User: The target is methionine aminopeptidase from the Parcubacteria group, an enzyme that trims the first methionine from new proteins; the chain used may be one domain of it.
Target sequence: MIAKTKKEIDILREGGRRLATHLQELSKMVKPGVTAHELEEKARAMVERDGDTPAFLHYRDSRAGDPYPSALCVSINDVIVHSPASENGGVIAEGDVVSLDFGIKHKGFYTDHAVTLIAGKKRDPKDEQMVKATYEATEAGIAAARLGNTTGDIGEAVEKVAKKYGLGFPKNLSGHGVGKKVHEEPHVPNYRDPRFDEPLEEGLVIAIEPMFARGSGDLYVDDDGHSYRTKDGSRTAHVEHTIIVTKNGPEILTKV
The starting binder is a nanobody of 126 residues, numbered straight along the chain shown.
Starting binder sequence: QVQLVESGGGLVQAGGSLRLSCAVSGRTFSMAIFGWFRQAPGKEREFVAGIFVYIDLTYVADSAKGRFTISRDNAKNSVYLQMDSLKPEDTALYYCAADELGFPTDPDDEDLYDYWGQGTQVTVSS

Modelled complex:
Amino acid sequence: MIAKTKKEIDILREGGRRLATHLQELSKMVKPGVTAHELEEKARAMVERDGDTPAFLHYRDSRAGDPYPSALCVSINDVIVHSPASENGGVIAEGDVVSLDFGIKHKGFYTDHAVTLIAGKKRDPKDEQMVKATYEATEAGIAAARLGNTTGDIGEAVEKVAKKYGLGFPKNLSGHGVGKKVHEEPHVPNYRDPRFDEPLEEGLVIAIEPMFARGSGDLYVDDDGHSYRTKDGSRTAHVEHTIIVTKNGPEILTKV
Amino acid sequence: QVQLVESGGGLVQAGGSLRLSCAVSGRTFSMAIFGWFRQAPGKEREFVAGIFVYIDLTYVADSAKGRFTISRDNAKNSVYLQMDSLKPEDTALYYCAADELGFPTDPDDEDLYDYWGQGTQVTVSS
């Protein structure tokens, strides 16, 4: 969306703050032995307590066909995105790379946010470097989200970090516009793609969401019809912020 | 080459407040995690608070919960511990610790932290 009024922006700020708070609470639960179902139950409880609505639950776009079955995505290791926490009974293991992706509707407006953590104490240094790189790419993409730039400049900033760390990424997944719906135009690429080079306007609300893999980044859709999994079995990370483009630069909405 | 330097310690009366600072110097790179630890005379060093930098996720030990707040300032490459409602039991040497790659769910493990400061003394009088 393009937010035009102070009231719209203040609602987006509060929604983003609530969402970020929920992901912090969920992040504290990411430990060996915890199930995706436990995280889903907590996510639903927090949103209900605040009087908000889960953004992903029952969501469908024109391509998916089927409604999304959970409020929370819990994507582990070689699953990069969209694993439904209510349907895929994963038990978090020592050293798992766990991505949490969540969205809420607050007073009519949507925000979207994802974080990645590594469970337990026995961690692969290459996984830690990948997760660090994914956060750095998100920060670089956000820093490029200024007036006078384009969505292509965001993609270039993200791509430079992937190349710096020698990481793969999928070319068929992107960030997106958000606010009135959970997924809107424009596409926000994670690499320089001349086809998706939209000007950034004041008040534009977008999700910037780098998705990195230790391998090629080529994906397939799992048997559940929702989860994206790497073809080569390589481990992955996903980080996402909802931001608003202002005259003074990008403002992160999904922060405490 | 990387150095952590704590400051802001001192003598304070019970119920008072102090703000500890940890400055990072030596070279330009980001830490993933910072922690504050403390050691009272005759006791083992214990975790006080930690911050996962990329999402500002904070952890506070039960003994300090509701009284201590950890924060950071990226522009100054610094981490702070705001200590309110101080008790005589908070008297200790307070250490700043950091790591470049730590993405912990259990930040109280001292082995997570490659870098340690020399500590700053906090003394709370009754």
């Amino acid at each position: 969306m393009i937010a035009k009024t102070k009231k719209e922006i203040d609602i987006l700020r509060e929604g983003g703050r609530r969402l970020a708070t929920h992901l912090q609470e969920l992040s504290k639960m990411v430990k060996p032995g915890v199930t995706a179902h436990e995280l889903e139950e907590k996510a639903r409880a927090m949103v209900e307590r605040d009087g908000d609505t889960p953004a992903f639950l029952h969501y469908r776009d024109s391509r998916a066909g089927d409604p999304y079955p959970s409020a929370l995505c819990v994507s582990i290791n070689d699953v990069i995105v969209h694993s439904p926490a209510s349907e895929n009974g994963g038990v978090i293991a020592e050293g798992d790379v766990v991505s949490l992706d969540f969205g809420i509707k607050h007073k009519g407006f949507y925000t979207d946010h994802a974080v990645t953590l590594i469970a337990g104490k026995k961690r692969d240094p290459k996984d830690e470097q990948m997760v660090k790189a994914t956060y750095e790419a998100t920060e670089a993409g956000i820093a490029a989200a200024r007036l006078g730039n384009t969505t292509g400049d965001i993609g270039e900033a993200v791509e430079k970090v992937a190349k710096k760390y020698g990481l793969g990424f999928p070319k068929n997944l992107s960030g997106h516009g958000v606010g009135k719906k959970v997924h809107e135009e424009p596409h926000v690429p994670n690499y320089r793609d001349p086809r998706f080079d939209e000007p950034l306007e004041e008040g534009l609300v977008i999700a910037i969401e780098p998705m990195f893999a230790r391998g090629s980044g080529d994906l397939y859709v799992d048997d559940d019809g929702h989860s994206y999994r790497t073809k080569d079995g390589s481990r992955t990370a996903h980080v996402e912020h909802t931001i608003i483009v202002t005259k003074n630069g990008p403002e992160i909405l999904t922060k405490v | 080459q990387v150095q952590l330097v704590e400051s802001g310690g001192g003598l304070v009366q019970a119920g008072g407040s102090l703000r500890l600072s940890c400055a990072v110097s030596g070279r330009t790179f980001s830490m993933a995690i910072f922690g504050w630890f403390r050691q009272a005379p005759g006791k083992e060093r214990e975790f006080v608070a930690g911050i996962f930098v990329y999402i500002d996720l904070t952890y506070v030990a039960d003994s300090a919960k509701g009284r201590f707040t950890i924060s950071r300032d990226n522009a100054k490459n610094s981490v702070y511990l705001q200590m309110d409602s101080l008790k005589p039991e908070d008297t200790a040497l307070y250490y700043c610790a950091a790591d470049e790659l730590g993405f912990p769910t259990d930040p109280d493990d001292e082995d997570l932290y490659d870098y340690w400061g020399q500590g700053t003394q906090v003394t709370v009088s009754s």
What does the binding site look like?

Reply: It combines three surfaces of the target. Two helices supply Q24, S27 and K28, and the stretch from E128 to E139, which mixes acids, K132 and the aromatic Y135. A strand, V115 to A119, is mostly greasy. Loops add V30, K31, E94 and the basic run K121, K122, R123. In the starting model, the binder's CDR2 lays F52 and Y54 against Y135 and I55 against V115, while CDR3 sets L101 and F103 along the E128 helix and pairs D109 with K121. All of this is computed, not measured: the structures are predicted, and the binding calls come from scoring their interfaces.

User: Step one makes F29S in CDR1 and P104S in CDR3. Does the variant retain, exceed or fall short of the starting design's binding?

Reply: It is predicted to exceed it, by a large margin. F29 has no lasting contact with the target, and neither does S29. P104 only grazes the target's R123, whereas the side chain of S104 hydrogen-bonds to the backbone of G120, something proline's side chain cannot do. Elsewhere, the binder's D99 forms a salt bridge with R123, E100 gains a backbone hydrogen bond to K132, and F103 pairs backbone to backbone with I118 while leaving E128. The polar swap at 104 probably helps, but the two changes came together, so the credit is shared. Both carry forward as the new reference.

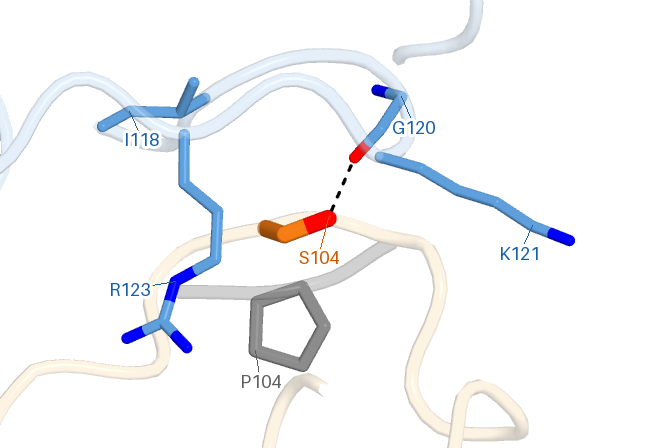
P104S near the target's I118, G120, K121 and R123, with the old side chain in gray, the new one in orange and target residues in blue. Here and below, any dashes link polar atoms that lie close in one sampled model; the text follows the consensus of the predictions, so the two can differ.

User: The next step puts I55F and D56S into CDR2. How would you rate them as a modification to the binder's binding?

Reply: Harmful, most likely; the variant is predicted to be worse than the reference. Yet the contacts look intact. I55 makes a backbone hydrogen bond to the target's Q24 and rests against V115 and Y135; F55 keeps all that and reaches L117 too. Position 56 keeps its own backbone bond to Q24, as aspartate or serine. Nothing in these contacts accounts for the drop, and the reference stands.

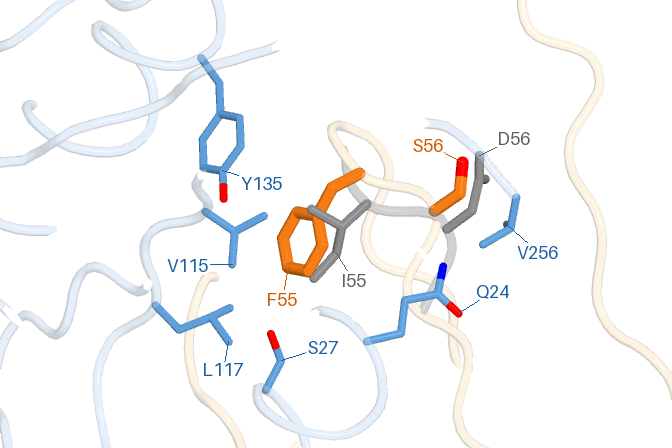
I55F and D56S, with the target's Q24, S27, V115, L117, Y135 and V256.

User: Were the binder to carry I55Q in CDR2 and D99E in CDR3, how would it fare against the reference?

Reply: Likely worse, by the prediction. Q55 gives up I55's backbone bond to Q24 and its contact with V115. In return its side chain hydrogen-bonds to the backbone of T116 and touches L117 and Y135. At 99, the aspartate's salt bridge with the target's R123 disappears, although glutamate carries the same charge. F103 gains a backbone bond to E128 and leans on it, apparently not enough to compensate. The lost charge pair is a plausible cause, but the polar side chain at 55 could equally be to blame. Neither change is kept.

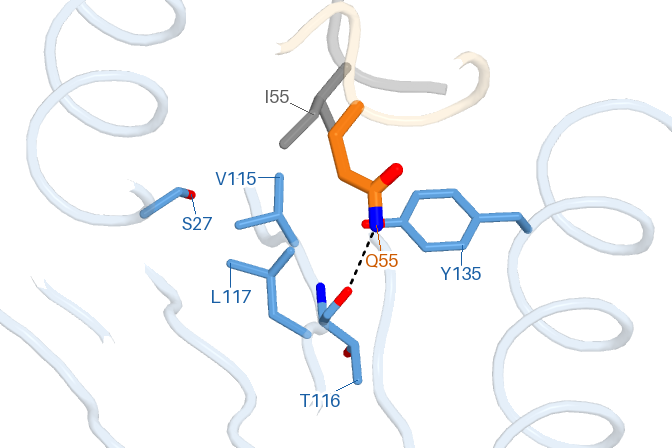
I55Q beside the target's S27, V115, T116, L117 and Y135.

User: Does binding get better or worse with T58P in CDR2 and S104A in CDR3?

Reply: Most likely neither; it is predicted to be about level with the reference. T58 merely brushes the target's K28, and P58 loses even that. A104 cannot make S104's side-chain hydrogen bond to the backbone of G120, and is left lightly touching I118, G120, K121 and E128. Meanwhile T105 and D106 each form a backbone pair with G120, and F103 settles against E128. Those new bonds may offset the lost one. The reference stays unchanged.

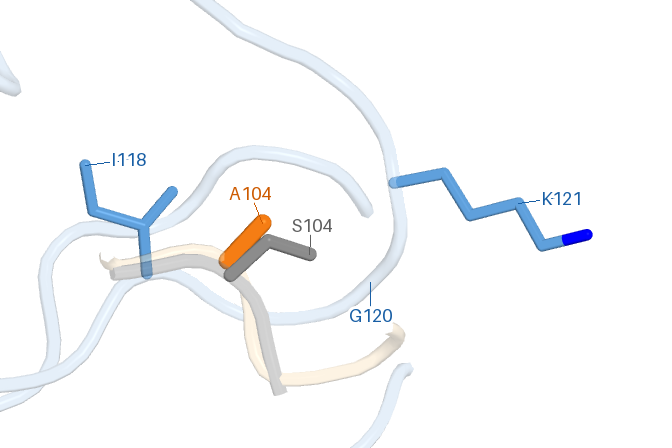
S104A and the target's I118, G120 and K121.

User: Now S30G in CDR1 and D106L in CDR3. Does this variant retain, exceed or fall short of the reference's binding?

Reply: It is predicted to retain it, roughly. S30 holds the target's K132 through its backbone, so G30 can keep that bond without a side chain. D106 lies against K121 and forms a salt bridge with it; L106 loses the charge pair but covers both G120 and K121. S29 also gains a hydrogen bond to K132. The extra contacts may make up for the missing charge. Neither change is adopted.

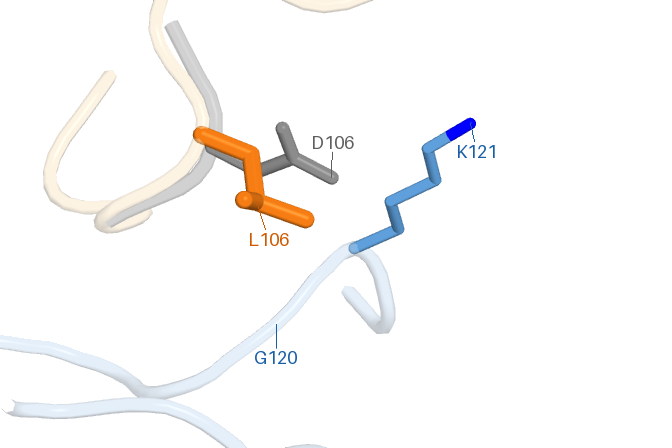
D106L with the target's G120 and K121.

User: P107V and D109S are both in CDR3. How do they rate as a modification to binding?

Reply: Beneficial, most likely: the variant is predicted to be better than the reference. Neither new side chain holds the target itself. Position 107 makes no lasting contact before or after, and D109's faint touch on K121 is gone with serine. The difference shows at the neighboring D106, which swaps its salt bridge with K121 for a backbone pair with G120 and contact along that glycine. Any gain is therefore probably indirect, and cannot be divided between the two. Both join the reference, alongside F29S and P104S.

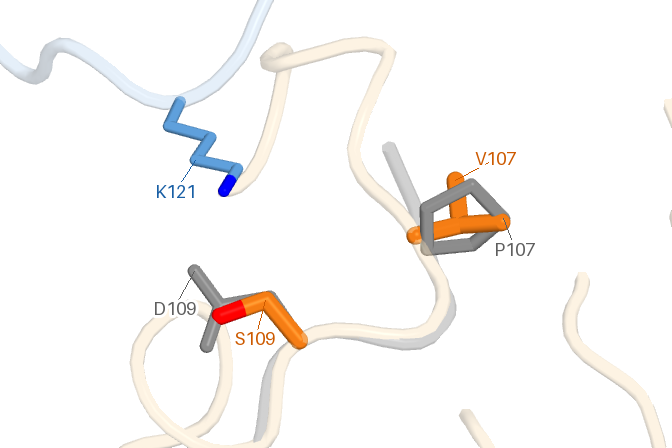
P107V and D109S, with the target's K121.

User: Were the binder to carry T28S and S29L in CDR1 plus V53T in CDR2, how would it fare?

Reply: Likely far worse than the reference, according to the prediction. S29 hydrogen-bonds to the target's K132; L29, with a nonpolar side chain, has no such bond to offer. Positions 28 and 53 lack lasting contacts in either version. Around them, S30 and E100 lose their backbone bonds to K132, and Y54 leaves E139. M31 reaching E136, F103 meeting E128 and D111 pairing with K121 do not seem to make up for this. Losing the polar side chain at 29 is a reasonable suspect, though three changes arrived together. All three are dropped.

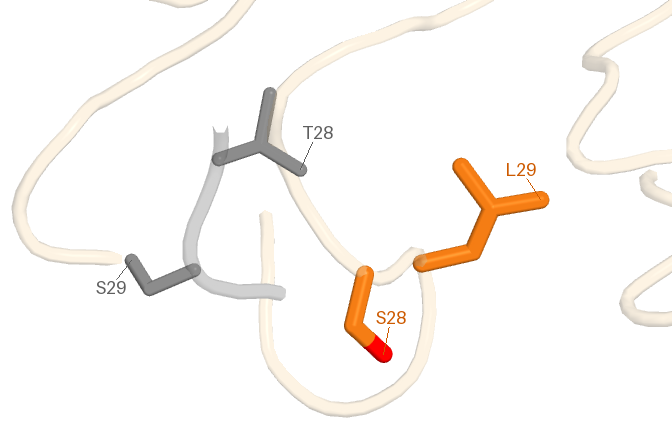
T28S and S29L, with the old binder laid onto the new pose and no target residue close enough to be drawn.

User: Does binding get better or worse with S29W in CDR1 and I55F and Y59F in CDR2?

Reply: Worse, most likely. W29 does not replace S29's hydrogen bond to the target's K132. F55 again keeps I55's contacts with Q24, V115 and Y135 and adds L117, and F59 lies against K28 just as Y59 does. Further off, D106 loses its backbone pair with G120, and L112 its backbone bond to R123. Those losses fit the predicted drop, but the set does not show which change causes it. The reference keeps S29, I55 and Y59.

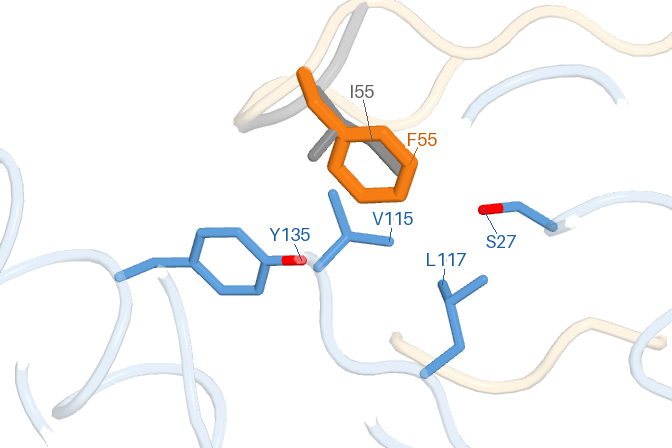
I55F near the target's S27, V115, L117 and Y135.

User: Next come S30K and I33L in CDR1 with G102S in CDR3. Does the variant retain, exceed or fall short of the reference's binding?

Reply: It is predicted to exceed it. K30 keeps the backbone bond to the target's K132, and its positive side chain adds a salt bridge with the acidic E139. Position 33 has no lasting contact either way, and 102 grazes R123 and E128 as glycine or serine. Y54 also reaches E136, and S109 now lies against K121. On the other side of the ledger, S104 loses its bond to the backbone of G120, and D106 comes near E94, a like charge. The new salt bridge is the likeliest help, though unproven within a set of three. All three carry forward.

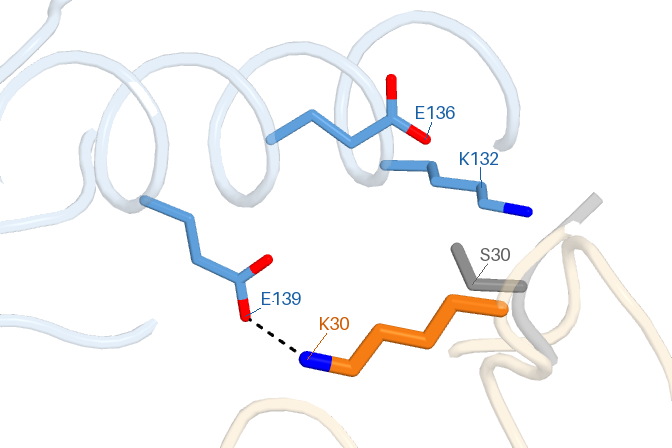
S30K with the target's K132, E136 and E139.

User: How would you rate T58A in CDR2 and L101F in CDR3 as a modification to binding?

Reply: Neutral, most likely, with predicted binding about equal to the reference. A58 brushes the target's K28 as lightly as T58 does. L101 rests on E128 and K132, and F101 covers the same pair, so either nonpolar side chain appears to serve there. L57 additionally touches S27. The reference does not change.

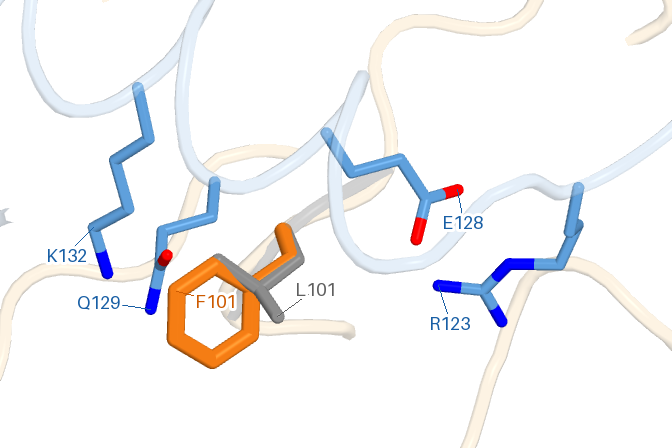
L101F alongside the target's R123, E128, Q129 and K132.

User: Were the binder to carry S102F and D106T, both in CDR3, how would it fare?

Reply: Likely worse than the reference, by the prediction. F102 adds bulk but still only skims R123 and E128. D106 in the reference has a salt bridge with the target's K31, a backbone pair with G120, and contact with G120 and K121. T106 keeps the contact and bonds to G120's backbone through its side chain, but has no charge for K31. T105 also loses its bonds to G120 and its contact with V30, while S104 gains side-chain bonds to the backbones of I118 and G120. The missing negative charge may well matter, but S102F came with it. Neither change is retained.

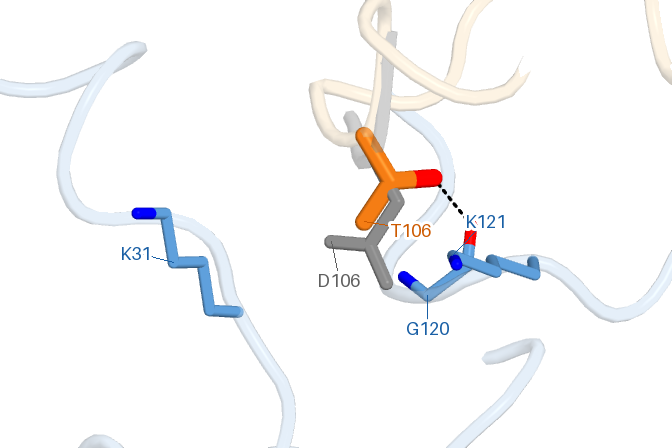
D106T and the target's K31, G120 and K121.

User: Does binding get better or worse with S104R and S109P in CDR3?

Reply: Worse, most likely, and by a wide margin. The prediction does not settle on a trustworthy placement for this variant, so its new contacts cannot be read. In the reference, S104 lightly touches I118, G120, K121, K122 and E128, and S109 lies against K121. A large, positive arginine beside two target lysines is a plausible source of trouble, but S109P could contribute too. The reference keeps both serines.

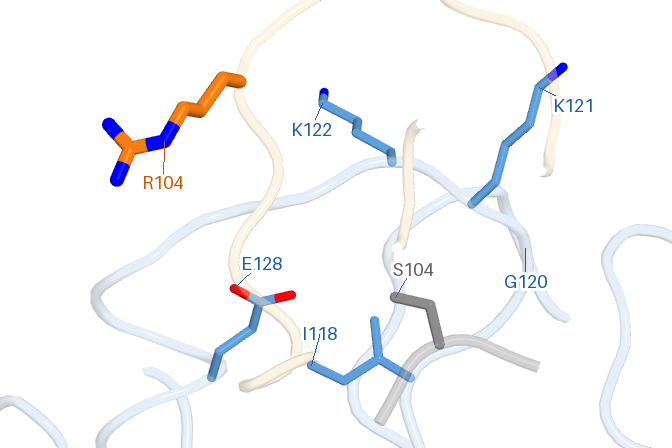
S104R laid onto the earlier design's pose, near the target's I118, G120, K121, K122 and E128.

User: D99E and D111G are also in CDR3. Does the variant retain, exceed or fall short of the reference's binding?

Reply: It is predicted to fall short. D99's salt bridge with the target's R123 is lost with glutamate, and D111's backbone bond to that same arginine is lost with glycine. L101 also leaves E128, and F103 leaves I118. S104 regains its bond to G120's backbone, L57 touches S27, and D106 moves away from the like-charged E94, but these do not appear to compensate. A weaker hold on R123 is the probable reason, with the share of each change unknown. The reference remains.

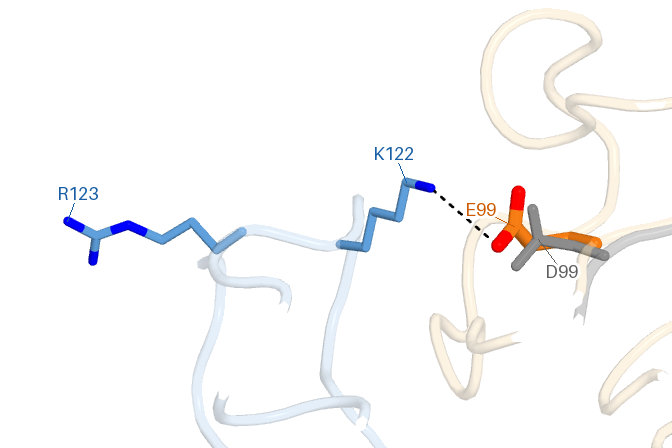
D99E near the target's K122 and R123.

User: How do T58Y in CDR2 and D106I in CDR3 rate as a modification to binding?

Reply: Harmful, most likely; the variant is predicted to be worse than the reference. Y58 still only brushes K28 despite its size. I106 stays against the target's G120 and K121 but loses D106's salt bridge with K31 and backbone pair with G120. Farther along, D111 and D114 let go of R123, and F103 leaves I118. I55 meeting L117 and S104 bonding to G120's backbone are the gains. An uncharged side chain cannot pair with K31, which probably contributes. D106 and T58 stay.

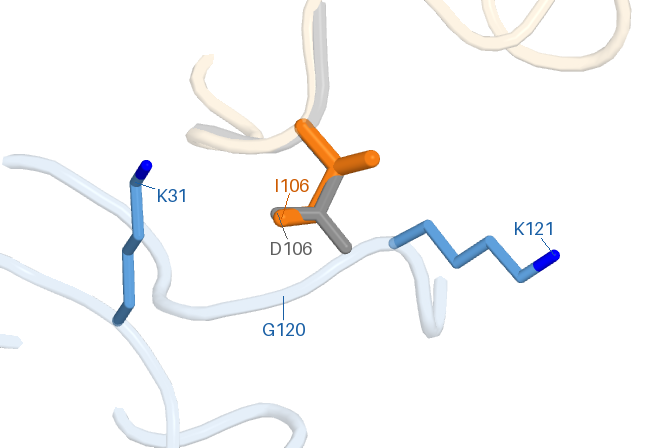
D106I with the target's K31, G120 and K121.

User: Were the binder to carry K30R in CDR1 and S102G in CDR3, how would it fare?

Reply: Likely on par with the reference, as modelled. R30 reproduces both of K30's interactions, the backbone bond to K132 and the salt bridge with the target's E139, as its matching charge would suggest. G102 touches R123 and E128 as faintly as S102. I55 also reaches L117, while D99 comes near E128, a like charge. The reference is left as it is.

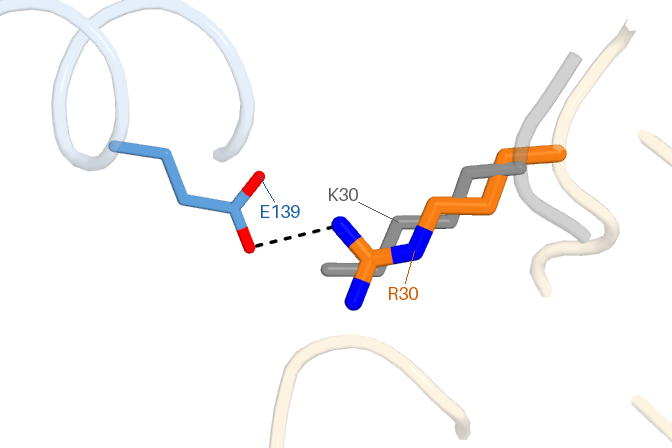
K30R facing the target's E139.

User: Does binding get better or worse with S104N and D114Y in CDR3?

Reply: Most likely neither, with predicted binding about the same. N104 settles against the target's I118 and K121, and its side chain hydrogen-bonds to the backbone of K122. Y114, being uncharged, loses D114's salt bridge with R123. The new polar bond may balance the lost charge pair. Neither change is taken up.

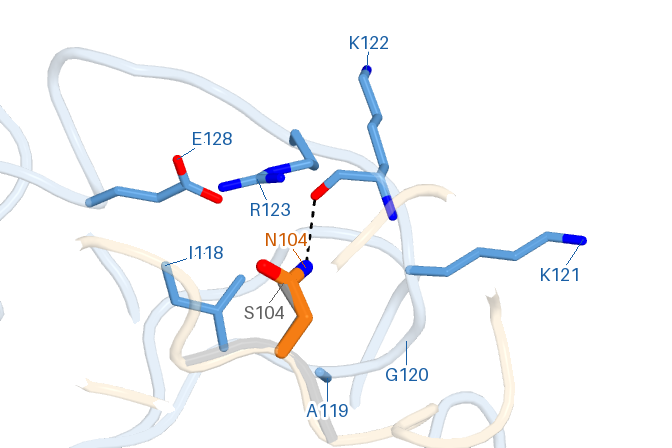
S104N among the target's I118, A119, G120, K121, K122, R123 and E128.

User: And I55L in CDR2 with S102G in CDR3: does the variant retain, exceed or fall short of the reference's binding?

Reply: It is predicted to retain it. L55 keeps I55's backbone bond to Q24 and its contacts with V115 and Y135, and adds L117; both side chains are nonpolar and similar in size. G102 still just grazes R123 and E128, and D99 sits near the like-charged E128. The reference holds.

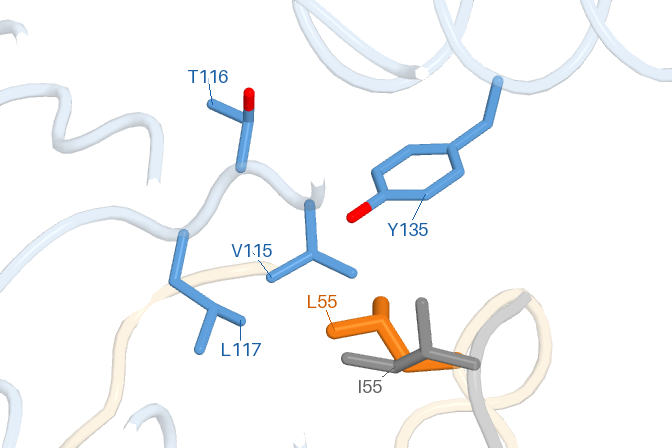
I55L with the target's V115, T116, L117 and Y135.

User: So which design comes out best overall?

Reply: The reference carrying F29S, S30K, I33L, G102S, P104S, P107V and D109S. It is predicted to bind far better than the starting design, though whether it binds in reality is unknown.
Final binder sequence: QVQLVESGGGLVQAGGSLRLSCAVSGRTSKMALFGWFRQAPGKEREFVAGIFVYIDLTYVADSAKGRFTISRDNAKNSVYLQMDSLKPEDTALYYCAADELSFSTDVDSEDLYDYWGQGTQVTVSS

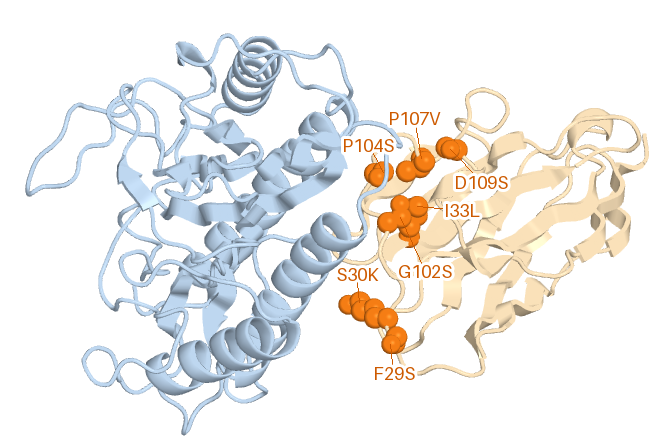
The whole final complex, target in pale blue and binder in pale orange, with the side chains that differ from the start shown as orange spheres.

User: What does this target want from a binder?

Reply: The predictions favor a greasy and aromatic center ringed by well-placed charges. F103 and Y54, never varied here, lie along the target's helix around K132 and Y135. Position 55 favors a mid-sized aliphatic: isoleucine and leucine look equivalent, while phenylalanine and glutamine appear only in weaker sets. Position 101 accepts leucine or phenylalanine.

For charge, a basic residue at 30 suits E139, and lysine and arginine look interchangeable. Aspartate at 99 suits R123; glutamate lost that salt bridge both times, each in a weaker set with another change. Aspartate at 106 is favored in the later designs, where it pairs with K31. Threonine and isoleucine there came with predicted losses, although leucine was tolerated earlier, before P107V and D109S.

Position 104 favors something small or polar: serine, alanine and asparagine all hold up. Serine at 29 can bond to K132, and the sets with leucine or tryptophan there did worse.

What to avoid, then, is added positive charge or bulk at 104 near K121 and K122, a longer acid at 99, and loss of the negative charge at 106 in the final setting. Most changes were tested in company, so these are leanings rather than rules. Extra contacts alone are no guarantee either: I55F gained one each time, and its sets were still predicted to be worse.